User: The target is a phosphopantetheine binding protein from Actinomycetes: MTEAEFKEALAEFTTKTADELLMSDDLSELGVDSIAVYEFVMKIEDVVGRQDIEVTDTVSNLQDLYDRVLEAAEQHA
The starting design is a 93-residue minibinder: SEEDIKEEAKKLIKRFLKILEKFESKGLFDDDFDDIIKDFKRLEKADDDDVEDLIKLVKKFLQKILKAGSKNPLLKLIVEDLIEKLEDIKKKR

Structure prediction before any mutation:
């Protein structure tokens, strides 16, 4: 999953467009709560076919979340 | 308006139900948890007028989920966030 695809999918949970999102943006400042994070993760797992994207309380920005997505995809590819 | 508040609460309940169903399909709950999920599904489908009663029942079930001893720290964060959002919706009434 590319960075551009990740931003496009996550933008649906925010008021910003994918172009406006920065990987350093704080999820809480974008209004993305833990419920939205998990819904995003479930959506990605359906697309990628992975079931073990692990999100912890240390995930705070887009880069952190993207790293978890990439880890899951690599572990099961 | 009260219709908007009810719809917002039902959307949150529906969103959380999808998360619970995913956890159930992964086997992250004990067998006893299946009954809790079935009760939660009935709450989502209930067409009661009283949002406050729905929120009380949802909070009661959320406490049961926390007591079930989930080892998933994300589930705990989601439950706590849902409780906070339900209280915020209740304040809008």
């Amino acid at each position: 999953m590319t960075e551009a695809e990740f931003k496009e999918a996550l933008a649906e949970f925010t008021t910003k467009t994918a172009d406006e999102l920065l990987m350093s943006d704080d999820l809480s400042e974008l209004g993305v709560d833990s419920i939205a994070v998990y819904e995003f993760v479930m959506k990605i797992e359906d697309v990628v076919g992975r079931q073990d994207i692990e999100v912890t309380d240390t995930v705070s920005n887009l880069q952190d979340l993207y790293d978890r997505v990439l880890e899951a995809a690599e572990q099961h590819a | 308006s009260e219709e908007d508040i009810k719809e917002e609460a039902k959307k949150l309940i529906k969103r959380f139900l999808k998360i619970l169903e995913k956890f159930e399909s992964k086997g992250l709950f004990d067998d006893d948890f299946d009954d809790i999920i079935k009760d939660f599904k009935r709450l989502e489908k209930a067409d009661d007028d009283d949002v406050e009663d729905l929120i009380k029942l949802v909070k009661k079930f959320l406490q049961k989920i926390l007591k079930a001893g989930s080892k998933n720290p994300l589930l705990k964060l989601i439950v706590e966030d849902l409780i906070e959002k339900l209280e915020d919706i209740k304040k809008k009434r």
What is the site like?

Expert: The target offers a helical stretch with hydrophobic I35, Y38, V41 and M42 among S34 and acidic E39 and E45. Flanking loops add D33, D52 and E54. All structures and binding changes here are computed, not measured in a lab.

User: The starting design has no reliable placement, so binder R15 has no known partner. How does binding shift, if at all, with R15->Y in helix 1?

Expert: It shifts downward in the prediction, so R15 stays. The placement remains uncertain, and no contact explains the loss.

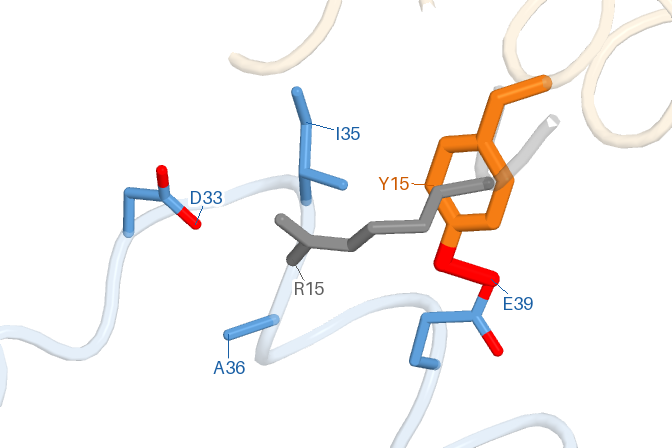
R15->Y, with the old side chain gray, the new one orange, and target D33, I35, A36 and E39 blue. Only one of the repeated predictions is pictured each time, with dashes for its possible hydrogen bonds; the discussion ignores those that don't recur across predictions.

User: I need a binder at least as good as the working design. Does L74->E/L77->H, at helix 4 leucines with no established contacts, clear that bar?

Expert: Yes, it roughly matches it in predicted binding. There is still no dependable pose, and the edits are left behind.

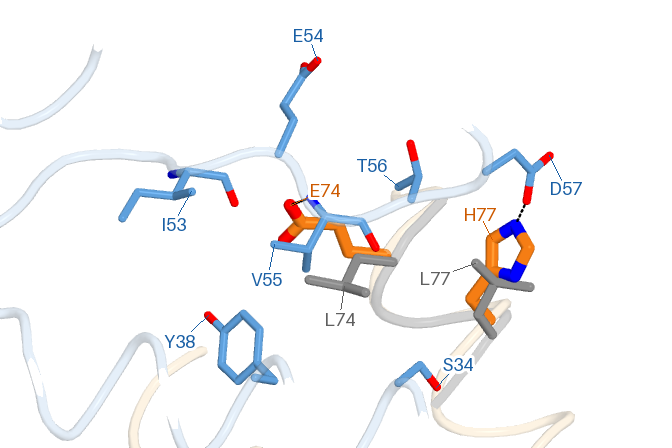
L74->E/L77->H near target S34, Y38, E54 and D57.

User: Contacts are also unknown for binder K22 and K26 in helix 1. Does K22->Q/K26->R leave binding intact?

Expert: Yes, computed binding is essentially untouched. The docking stays unresolved, and neither edit is kept.

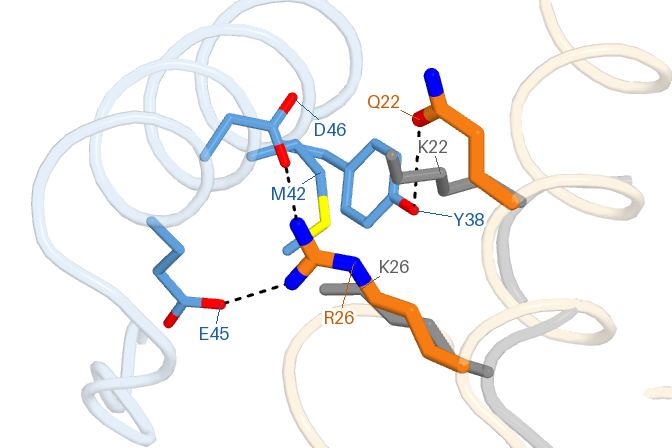
K22->Q/K26->R near target Y38, M42 and E45, with the old binder laid onto the new pose.

User: Is binding preserved with L77->K, replacing a leucine that still has no assigned partner?

Expert: Preserved and improved, the prediction says, so this becomes the working design. The binder now takes a definite pose, with K77 against target S34. A positive charge probably suits this acidic target better than leucine or mostly neutral histidine.

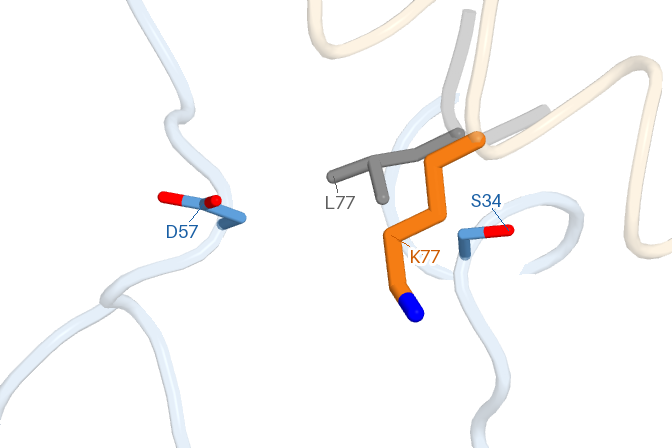
L77->K beside target S34 and D57.

User: Binder K22 now touches target Y38 and M42 and pairs with E45. Binder K85, in helix 4, pairs with target D33 and touches I35. Does K22->Y/K85->R make a weaker binder?

Expert: No, a stronger one is predicted, and both edits stay. Y22 lies against target Y38, V41, M42 and E45, hydrogen-bonding to E45, while R85 keeps the lysine's partners. Binder D81 gains contact with target D33 and I35, though binder K26 loses a hydrogen bond to target Y38. The ring may cover the hydrophobic patch better, but this step cannot separate the edits.

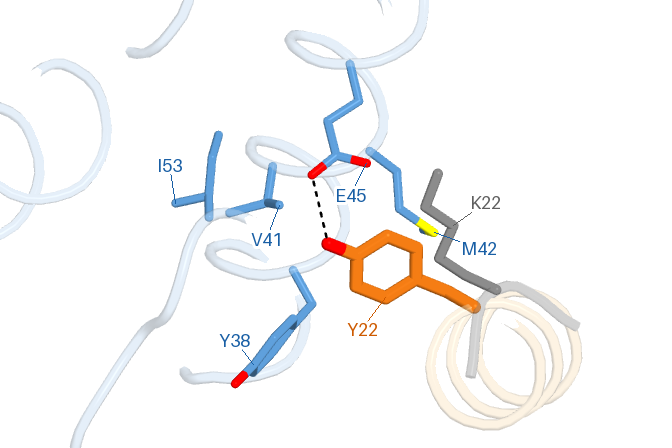
K22->Y among target Y38, V41, M42 and E45.

User: Binder S25, in helix 1, makes a backbone hydrogen bond to target R50. Binder D81, in helix 4, touches target D33 and I35 and hydrogen-bonds to S34's side chain and backbone. Which way does S25->W/D81->N move binding, if at all?

Expert: Downward, as modelled, so both are discarded. W25 rests on target R50 without the hydrogen bond. N81 removes a like-charge pairing with target D33 but loses I35 and the S34 backbone bond. The lost bonds may outweigh the relieved repulsion.

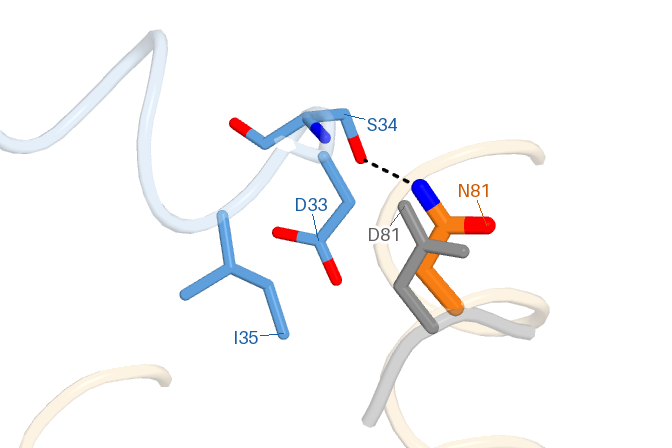
D81->N beside target D33, S34 and I35.

User: Binder K56, in helix 3, has no stable target contact, while R85 meets target D33 and I35. Does K56->R/R85->H at least equal the working design?

Expert: No, its predicted binding falls short, and it is dropped. H85 trades the salt bridge with target D33 for a hydrogen bond and loses I35. Histidine is plausibly too short and too weakly charged, and new salt bridges from binder R15 and K77 apparently do not compensate.

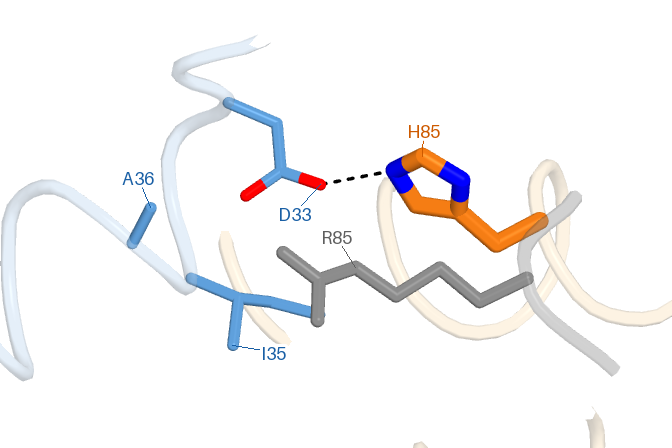
R85->H beside target D33, I35 and A36.

User: In helix 4, binder L74 touches target T56, and binder I78 touches target Y38. Does L74->K/I78->V leave binding intact?

Expert: Yes, and it improves predicted binding, so both carry forward. K74 forms a salt bridge with target E54 and touches Y38, which binder V78 also contacts. The new charge pair is a likely contributor, though valine's share is unknown.

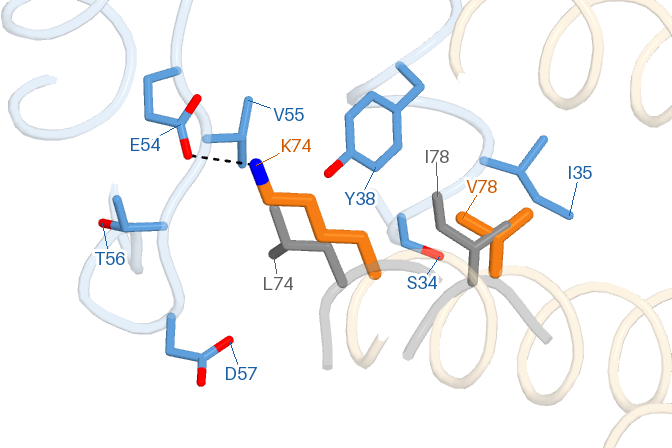
L74->K/I78->V near target Y38, E54 and T56.

User: Binder E44, in helix 2, makes no lasting target contact. Is binding preserved with E44->L?

Expert: Yes, essentially preserved in the prediction. Leucine finds no partner either and is not adopted.

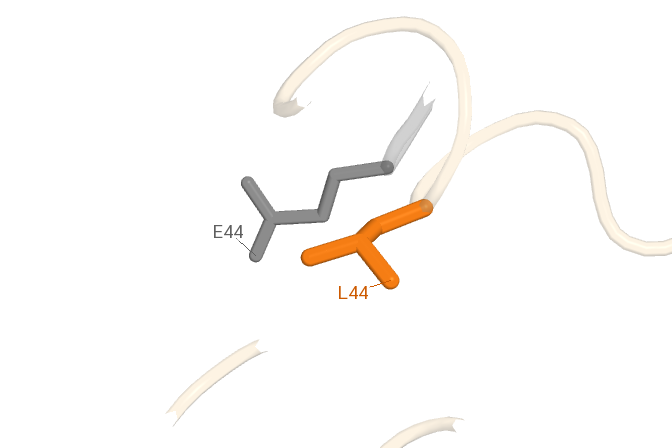
E44->L, with no target residue close enough to draw.

User: Binder loop residues D47 and A68 also lack steady partners. Does D47->G/A68->L weaken binding?

Expert: No, it is expected to strengthen it, and both join the working design. Neither new residue engages the target, so contacts leave the gain unexplained.

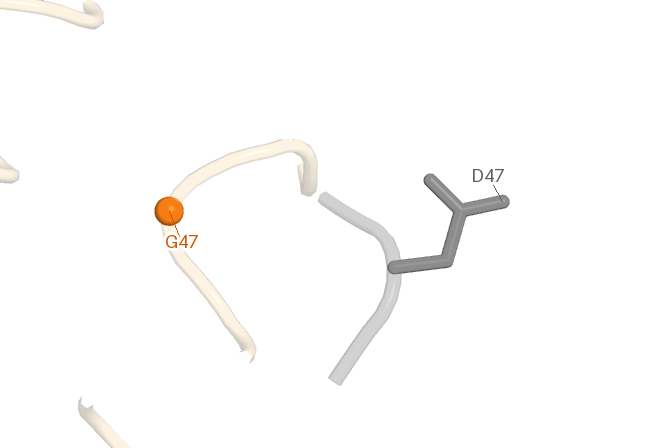
D47->G, with the old binder laid onto the new pose and no target residue nearby.

User: Binder F40 in helix 2 and K67 in helix 3 sit outside the interface. How does binding respond to F40->L/K67->E?

Expert: Computed binding falls, so the pair is rejected. The replacements also sit outside it, and the contacts offer no reason.

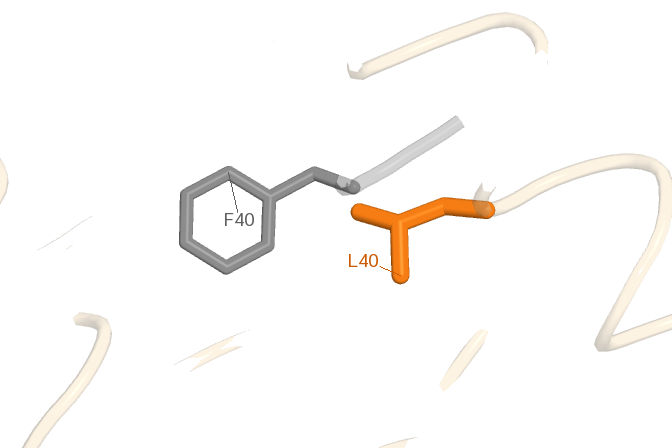
F40->L, with no target residue in range.

User: Binder I19, in helix 1, touches target I35, Y38 and E39. Binder K26 pairs with target E45 and D52 and hydrogen-bonds to Q51's backbone. Binder V78 meets target Y38, and binder R85 meets target D33 and I35. Is I19->F/K26->T/V78->Y/R85->K at least as good as the working design?

Expert: No, it is predicted to fall far short and is dropped. No reliable pose remains. The larger rings may crowd target Y38, and threonine cannot form lysine's salt bridges, but no single edit can be blamed.

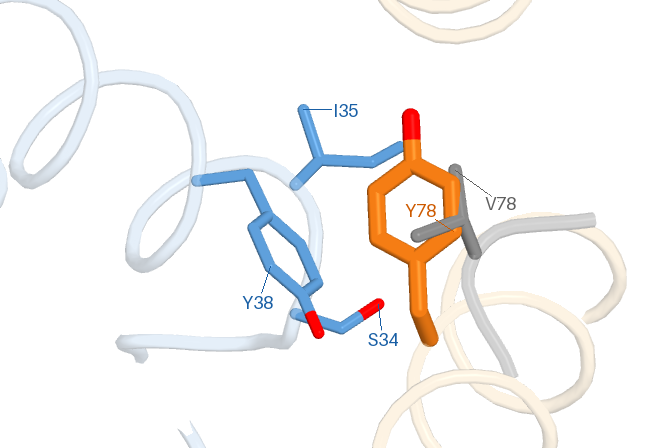
V78->Y near target S34, I35 and Y38, with the variant laid onto the earlier pose.

User: With binder V78 on target Y38 and binder D81 bonded to target S34, does V78->H/D81->Y leave binding intact?

Expert: No, it severely impairs predicted binding, and neither is kept. The placement becomes uncertain again. Bulky rings may not fit here, and tyrosine probably cannot reproduce aspartate's hydrogen bonds.

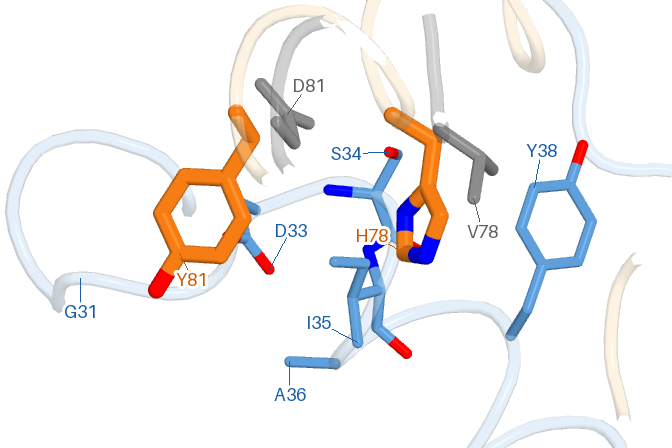
V78->H/D81->Y near target D33, S34 and Y38, with the variant laid onto the earlier pose.

User: Binder D31 in helix 2 and L66 in helix 3 have no regular target partners. Is binding preserved with D31->K/L66->R?

Expert: Yes, modelled binding is about the same. Neither gains a partner, and the working design stands.

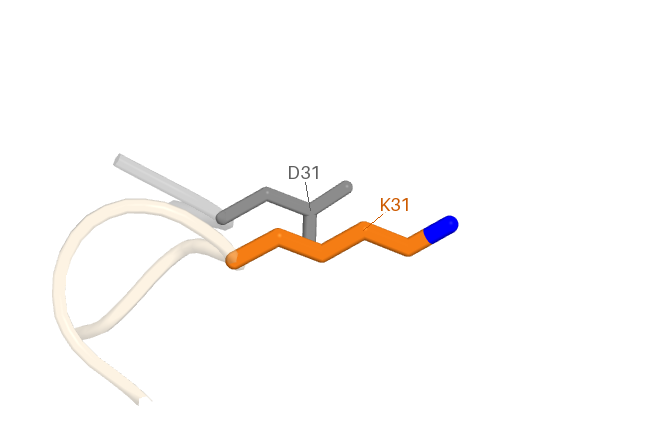
D31->K, with no target residue nearby.

User: Binder E3 in helix 1, A46 in helix 2, and D88 and K91 in helix 4 are off the interface. Does E3->F/A46->K/D88->E/K91->A make a weaker binder?

Expert: No, a stronger one by prediction, and all four are kept. None makes a stable target contact, so the cause is unclear.

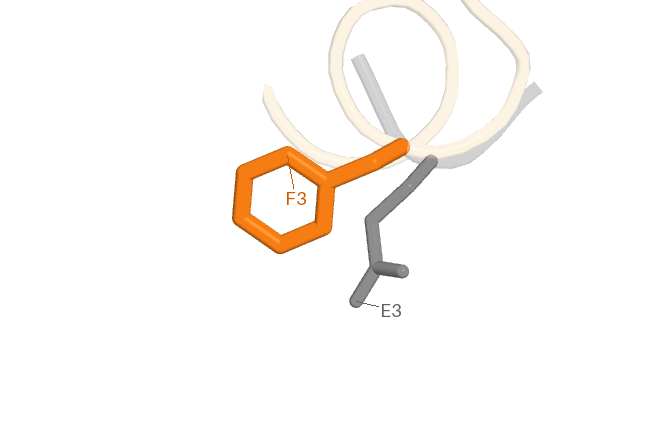
E3->F, with no target residue within drawing distance.

User: Neither binder L17, in helix 1, nor F40 holds on to the target. Does binding shift with L17->V/F40->L?

Expert: It shifts downward in the prediction, and both are discarded. Neither reaches the target, although binder V78 and L82 gain contacts with target S34 and I35, respectively. Both steps containing F40->L fare worse, so phenylalanine may support the binder's fold, but that edit is not isolated.

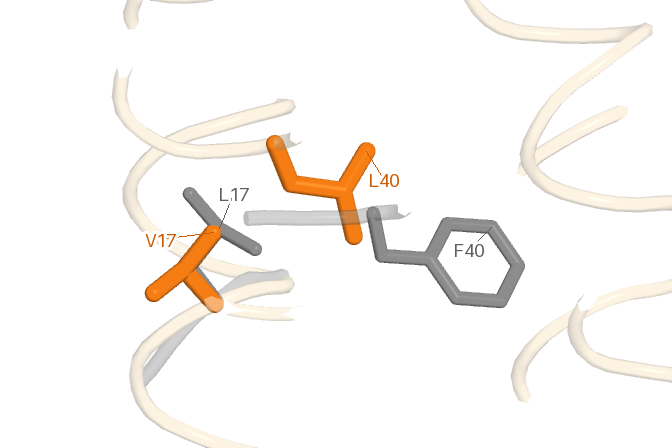
L17->V/F40->L, with no target residue close by.

User: Binder I19 now touches target I35 and Y38, while binder E7, also in helix 1, has no steady partner. Does E7->A/I19->V measure up to the working design?

Expert: No, predicted binding falls short, so it is set aside. V19 keeps target Y38 but loses I35. Binder D81 and R85 lose that contact too, while R15 and L82 gain it. Valine may be too short to span both target residues.

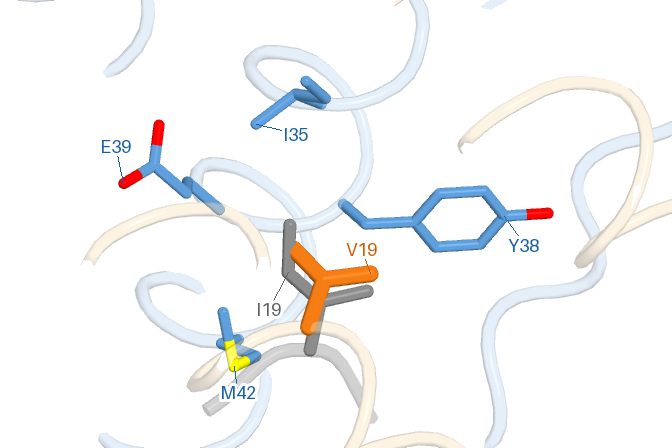
I19->V near target I35, Y38, E39 and M42.

User: Starting again from binder I19 on target I35 and Y38, does I19->V/L75->I leave binding intact? Binder L75, in helix 4, has no stable target contact.

Expert: No, it impairs computed binding and is not kept. I75 finds no partner, and V19 again loses target I35. The repeat points toward valine's shorter reach, though each step includes another edit.

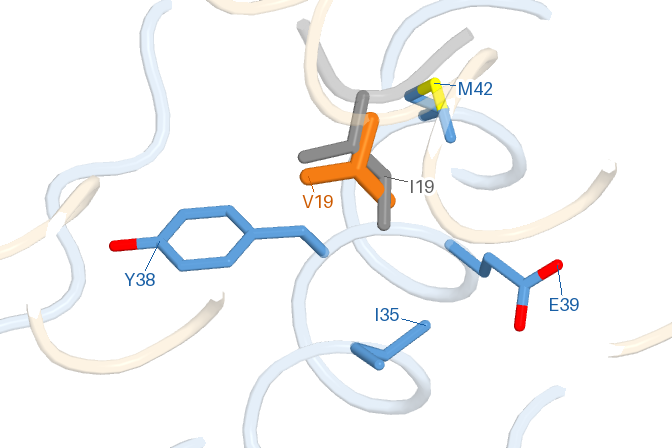
I19->V beside target I35, Y38, E39 and M42.

User: Which design comes out best overall?

Expert: The one carrying E3->F/K22->Y/A46->K/D47->G/A68->L/L74->K/L77->K/I78->V/K85->R/D88->E/K91->A. Its interface is confidently modelled, and it is predicted to bind far better than the start. Its sequence is: SEFDIKEEAKKLIKRFLKILEYFESKGLFDDDFDDIIKDFKRLEKKGDDDVEDLIKLVKKFLQKILKLGSKNPKLKKVVEDLIERLEEIKAKR

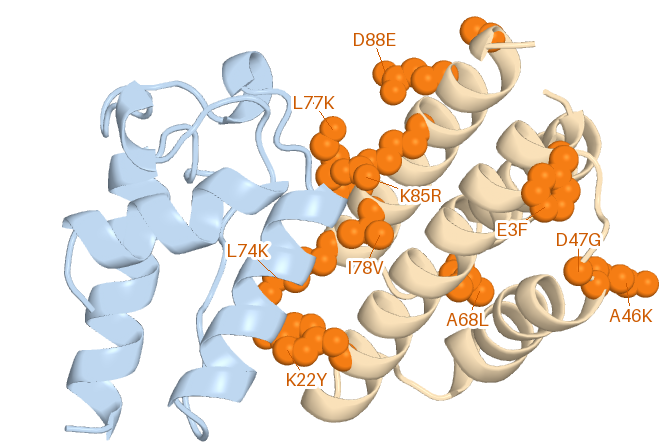
The final complex, with the target pale blue, the binder pale orange, and side chains changed from the start as orange spheres.

User: What does this target want from a binder?

Expert: The predictions favor a hydrophobic centre ringed by positive charges, presented by helices 1 and 4. In the centre, binder I19 spans target I35 and Y38, while aromatic F23 and compact V78 on the binder also meet target Y38. Binder Y22 covers target M42 and hydrogen-bonds to E45.

Around them, long basic side chains form salt bridges: binder R15 with target E39, K26 with target E45 and D52, K74 with target E54, and R85 with target D33. Binder K77 first brings a definite pose, though it has no steady contact in the final design. Binder D81 is the acidic exception, holding target S34 by side chain and backbone despite nearby D33.

The predictions argue against bulky rings at binder positions 78 and 81, shortening I19, K26 or R85, and replacing D81 or F40, though each warning rests on combined edits.